# Mutating a minibinder against a bacterial response regulator

## The starting interface

The target is a response regulator from a Verrucomicrobiota bacterium, possibly a single domain of it, and the binder has 63 residues.

Target sequence: MTRQPGHLTILLVENHEDTITYVRRFLEHYGHEVRVGRTVQEALAQVEQKEPDVILSDIGLPDGDGWNLLQQLRLKTKAYAIAMSGFGARADLDRSLAAGYQDHLVKPFAPNKLLDALRRAEQWLGNR

Starting binder: MLSRKELRIIANDQDAFQKFLRENRPKNREEAEEIIDEILAEAPDEDKPTIEFILLMMLYLLR

Here is the predicted structure of the unmutated complex.
């Protein structure tokens, strides 16, 4: 059950193939393990199989949304949760916080914004 | 053509990143790929995932 320093297991919840391809490649380049759920149902199944360190989820999903997804997942996991969306209004950020997301990245965002969120996740996981 | 210094700036500074996207807004996927392919052609392997991430964000502008 020992996690390597700087190595996170990340569940990427996303249905767009470009995002899956490039975000996965980016995360793996930095030494992380990535599993993918393309829908709310796939994401729930992935968490049942193996609890991730980090959930990185798009809000817009074909069978629901990332806010409702995390509310369901919080019954089962305390993973560090990062939202991705095109929604940057104050109400959208508040909704992500209320759902249990610790970070909310508004697309389009600079690559280092994702790395910064992962550093916060590492610190958070190491302090609990 | 992006230098390595310019790449580091846009990858690490949200304002610079947004400026880059405004100045390089593609008309379609083909144009976005052409812009990024020129940058990738001479990029060291260690920079390629960052450059590809930038392509992803350019493609998001088309949605």
């Amino acid at each position: 059950m020992t996690r390597q320093p700087g190595h996170l297991t990340i569940l990427l919840v996303e249905n767009h193939e470009d995002t899956i391809t490039y975000v996965r490649r980016f995360l793996e380049h930095y030494g992380h393990e990535v599993r993918v759920g393309r829908t709310v149902q796939e994401a729930l199944a992935q968490v049942e199989q193996k609890e991730p360190d980090v959930i990185l989820s798009d809000i817009g999903l074909p069978d629901g949304d990332g806010w409702n997804l995390l509310q369901q997942l919080r019954l089962k996991t305390k993973a560090y949760a990062i939202a991705m969306s095109g929604f940057g209004a104050r109400a959208d950020l508040d909704r992500s916080l209320a759902a249990g997301y610790q970070d909310h990245l508004v697309k389009p965002f600079a690559p280092n914004k994702l790395l910064d969120a992962l550093r916060r996740a590492e610190q958070w996981l190491g302090n609990r | 053509m992006l230098s390595r210094k310019e790449l580091r700036i846009i990858a690490n500074d949200q304002d610079a990143f947004q400026k880059f996207l405004r100045e390089n807004r593609p008309k379609n996927r083909e144009e976005a790929e052409e812009i990024i392919d020129e940058i990738l052609a001479e990029a060291p392997d260690e920079d390629k995932p960052t450059i590809e991430f930038i392509l992803l964000m350019m493609l998001y502008l088309l949605r």

All structures and effects are computed, with each outcome drawn from comparing predicted interfaces and none from measurement.

Binder helix 4 lies across target Y22, F26, F109 and P111. Helices 1 and 2 follow the target's P108–N112 stretch, making hydrogen bonds largely to its backbone. Salt bridges join binder R29 to target D18 and binder E52 to target R25. Mutations are all in the binder, and each mutant is compared with the reference, the best design so far.

## Around target P108–N112

Mutant: N12Y+M57R; predicted classification: strongly affinity-reducing. Y12 packs against target P111 and N112 but lacks the asparagine's hydrogen bond. R57 bonds to the target P108 backbone while placing a charge in nonpolar surroundings. Binder A11 and Q14 lose their hydrogen bonds to the target backbone, which may outweigh the added packing.

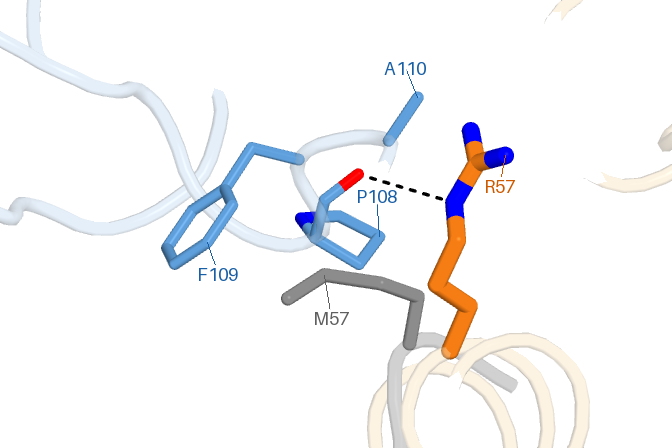
M57R beside target P108, F109 and A110, with the old side chain gray, the new one orange and target residues blue. Each close-up shows one of several predicted models, with close polar atoms joined by dashes; only those that persist from model to model count as bonds in the text.

Our model estimates that A11L+L59E diminishes binding. L11 keeps the alanine's contacts with target P111 and N112. E59 replaces a leucine that only grazed target D18 and brings like charges together, a plausible cost.

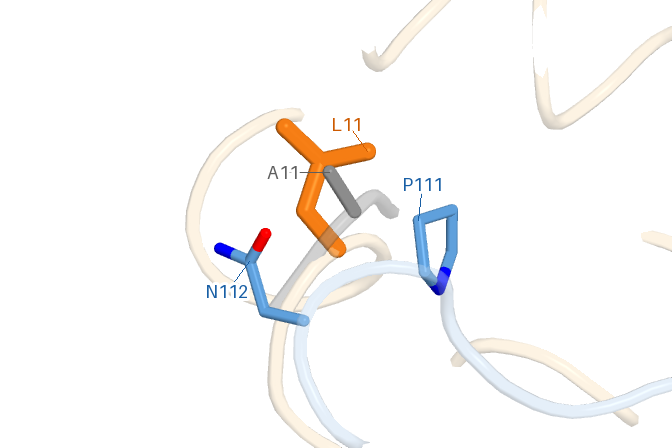
A11L with target P111 and N112.

The predicted outcome of F17Y+L61F for target engagement is a large loss. F61 rests more fully on target P108 than the leucine did, but Y17 loses contact with target P111. Binder Q18 also gives up its bond to the P108 backbone, suggesting that the larger side chains disturb the fit along this loop.

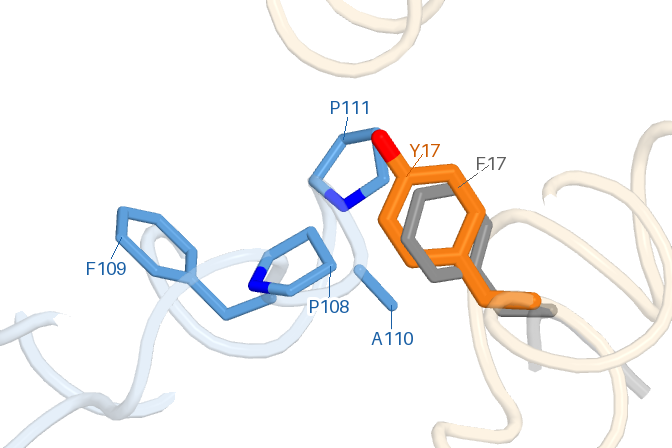
F17Y with target P108, F109, A110 and P111.

A11Y+L59E is classed as strongly affinity-reducing in the prediction. Y11 adds a hydrogen bond to target Y30 and packing on N112 and L115, while E59 again sits near target D18. Since A11L+L59E loses less, tyrosine appears less suitable than leucine at position 11, although its contacts do not show why.

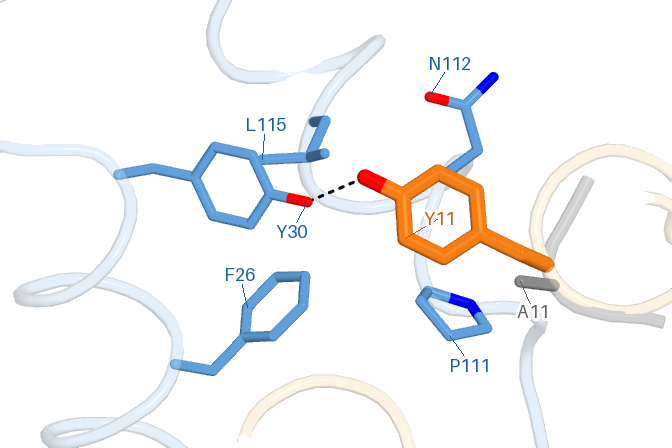
A11Y with target F26, Y30, P111, N112 and L115.

The model estimates that M57I+R63V greatly diminishes binding. The shorter, branched I57 still touches target P108 but no longer reaches F109. V63 removes a positive charge near target K107, along with packing on H16. Binder E52 and L56 also lose contacts, so helix 4 may sit less snugly.

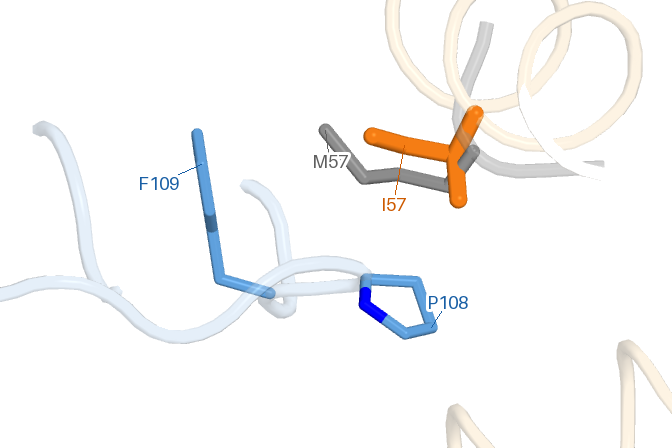
M57I with target P108 and F109.

For N12S+F17H, the predicted outcome is an improvement. The smaller S12 preserves the hydrogen bond to target N112. H17 gives up the phenylalanine's packing on target P108 and P111, retains F109 and A110, and bonds to the F109 backbone. A polar ring plausibly suits this exposed backbone, though neither mutation is isolated. This mutant becomes the reference.

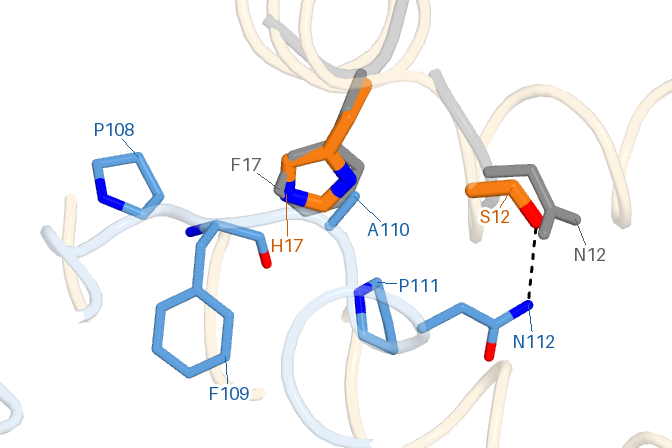
F17H and N12S with target residues P108 through N112.

## Helix 4 and the neighbouring loop contacts

Mutant: F53M+R63P; predicted classification: affinity-enhancing. M53 keeps the phenylalanine's contacts with target V23, F26, F109 and P111, trading L114 for Y22. P63 leaves target H16 and removes the like charge near K107. Binder L59 now packs on target D18, and binder Y60 bonds to target T19. A more flexible side chain at 53, relief of repulsion, or both may let the helix settle. Both mutations are carried into the new reference.

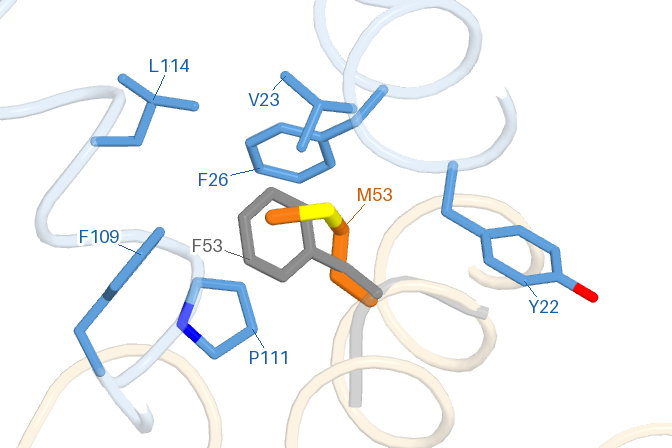
F53M with target Y22, V23, F26, F109, P111 and L114.

Our model estimates that A11K+H17F leaves binding about the same. K11 keeps the backbone bond to target N112 and adds packing there. F17 recovers target P108 and P111 at the price of the bond to F109, so packing and hydrogen bonding may roughly balance. The reference stays.

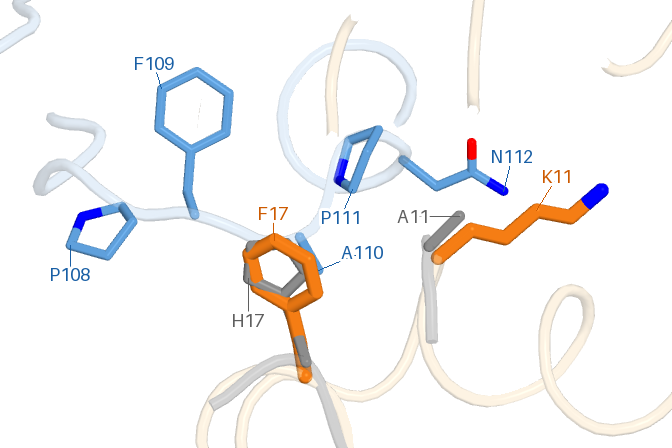
H17F and A11K with target residues P108 through N112.

The expected outcome of L56I+L59S is a large loss of engagement. I56 keeps target D18 and Y22 but misses T19, and the small, polar S59 leaves D18. Binder M53 and L55 both lose target Y22. The two leucines probably help seat helix 4 on this target helix.

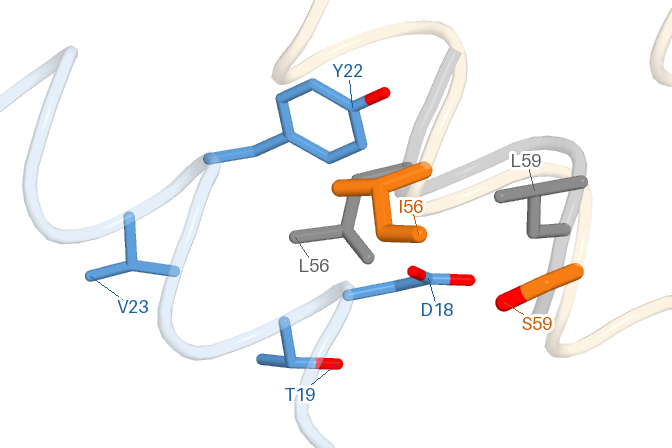
L56I and L59S with target D18, T19, Y22 and V23.

A11E+M57K is predicted to be strongly affinity-reducing. The complex cannot be modelled with confidence, so no new contacts can be assigned. A charge replacing the methionine that lay on target P108 and F109 is a possible cause, but the glutamate may also contribute.

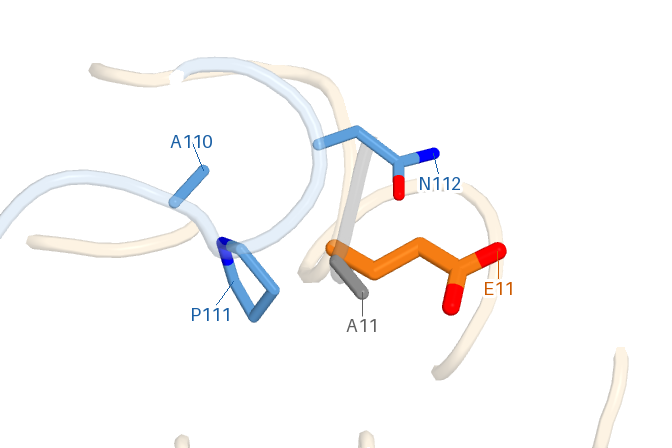
A11E with target A110, P111 and N112.

The model estimates that H17Q+Y60F diminishes binding. Q17 abandons target F109 and bonds to N112 instead, while binder A11, S12 and Q14 lose earlier hydrogen bonds. F60 still packs on target K107 but lacks the hydroxyl that bonded to T19. The new bonds apparently fail to compensate.

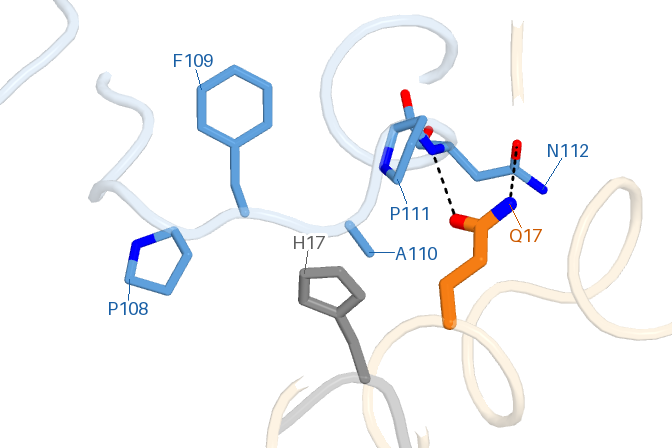
H17Q with target residues P108 through N112.

The predicted outcome of A11I+L56F is a loss. I11 adds packing on target P111 and N112, and the larger F56 shifts from target D18 toward V23. Binder Q18 loses its bond to the target P108 backbone and binder L59 leaves D18, suggesting that the extra bulk displaces existing contacts.

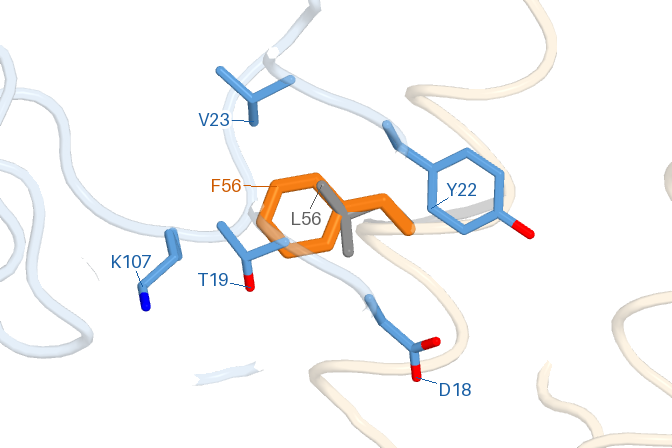
L56F with target D18, T19, Y22, V23 and K107.

## The polar edges

Mutant: E46Y+E52F; predicted classification: roughly affinity-neutral. Y46 keeps the backbone hydrogen bond to target H29 and adds packing on it. F52 stays against target Y22 but forfeits the salt bridge to R25. Aromatic packing may offset the lost charge pair, and the reference is unchanged.

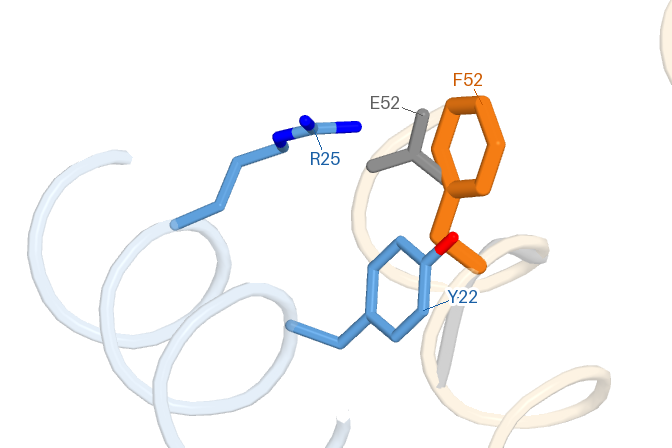
E52F with target Y22 and R25.

Our model estimates that R29D+L59M sharply diminishes binding. D29 replaces the positive partner of target D18 with an acid, ending the salt bridge, and M59 fails to hold the leucine's contact. Binder L56 also leaves D18, so the loss probably reflects a loosening of this whole edge.

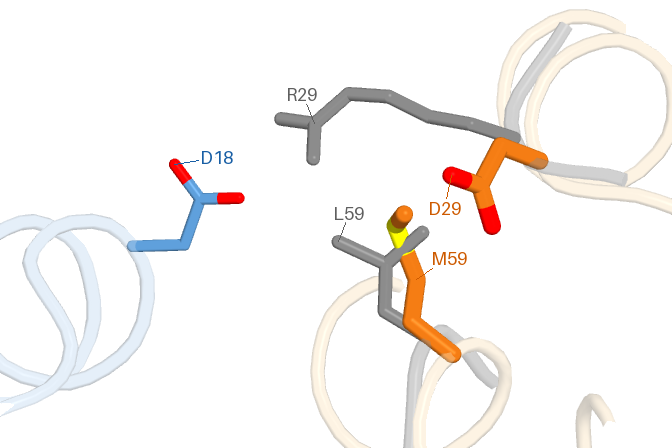
R29D and L59M with target D18.

For R8K+L59P, the computed outcome is a large loss. R8 only brushed target N112, and K8 has no stable contact. P59 leaves target D18 and, lacking a backbone NH, probably distorts helix 4. Binder M53 loses target Y22, and binder H17 and Q18 lose their bonds to the target F109 and P108 backbone, respectively.

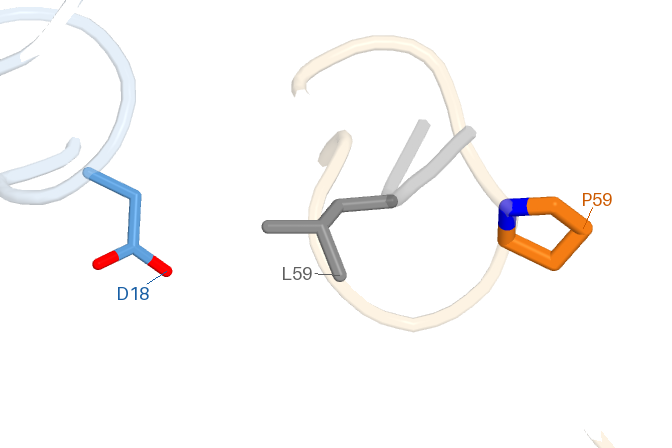
L59P with target D18.

E52R+M57F is classed as strongly affinity-reducing in the prediction. R52 loses target Y22 and the salt bridge to R25, whose charge it now shares. F57 leaves target P108 for the patch around V23, F26, F109, P111 and L114. Binder E46, P49 and M53 lose contacts as well, consistent with a shifted, poorer pose.

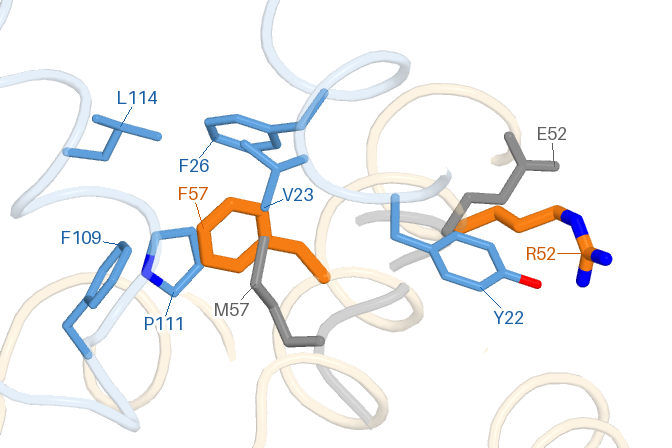
M57F and E52R, with the old binder laid onto the new pose, beside target Y22, V23, F26, F109, P111 and L114.

The model estimates that A11K+S12E diminishes binding. K11 again keeps its backbone bond and packs on target N112, whereas E12 touches N112 without the serine's hydrogen bond. Because A11K also appears in a neutral mutant, S12E is the likelier cause, though it is never tested alone.

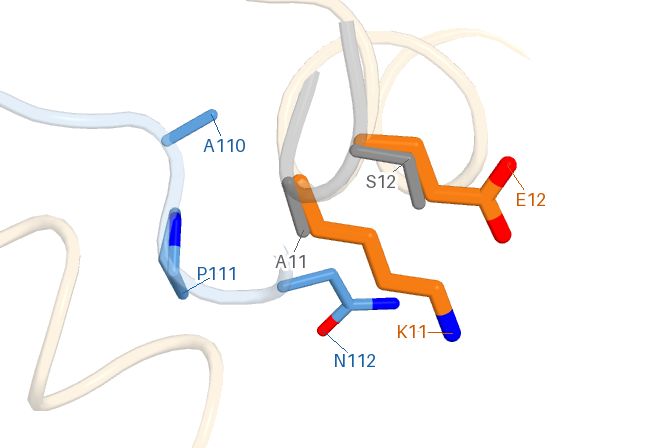
A11K and S12E with target A110, P111 and N112.

## The resulting design

The best design is N12S+F17H+F53M+R63P. Its interface is modelled with confidence, and its predicted binding is far better than that of the start.

Final binder: MLSRKELRIIASDQDAHQKFLRENRPKNREEAEEIIDEILAEAPDEDKPTIEMILLMMLYLLP

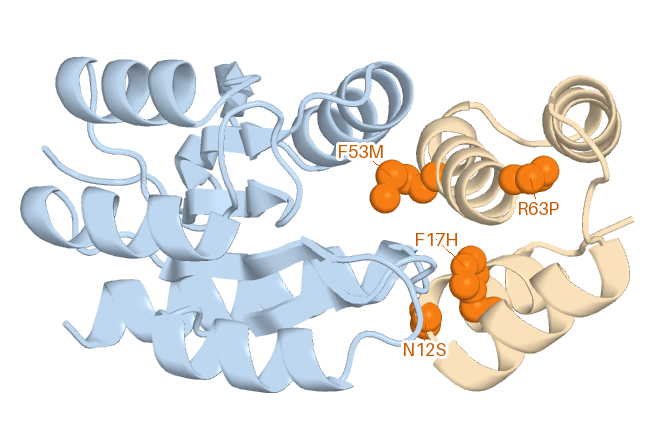
The final complex, with the target pale blue, the binder pale orange and side chains that differ from the start as orange spheres.

## What the target wants

The predictions favor a nonpolar centre, with flexible methionines at binder 53 and 57 covering target Y22, V23, F26, P108, F109 and P111. Leucines at binder 56 and 59 suit the target helix around D18, supported by binder R29 pairing with D18 and binder Y60 bonding to target T19.

Along target P108–N112, they favor preserving the hydrogen bonds from binder A11, Q14 and Q18. Position 12 suits a small hydrogen-bonding side chain, and position 17 a histidine or phenylalanine ring. Binder 46 and 52 tolerate aromatic residues together, and position 63 needs no target contact.

They disfavor charge, branching or a ring at binder 57, large hydrophobic or aromatic residues at 11, proline within helix 4, and like charges facing target D18 or R25. Because every mutant carries two mutations, these preferences for individual positions remain inferences.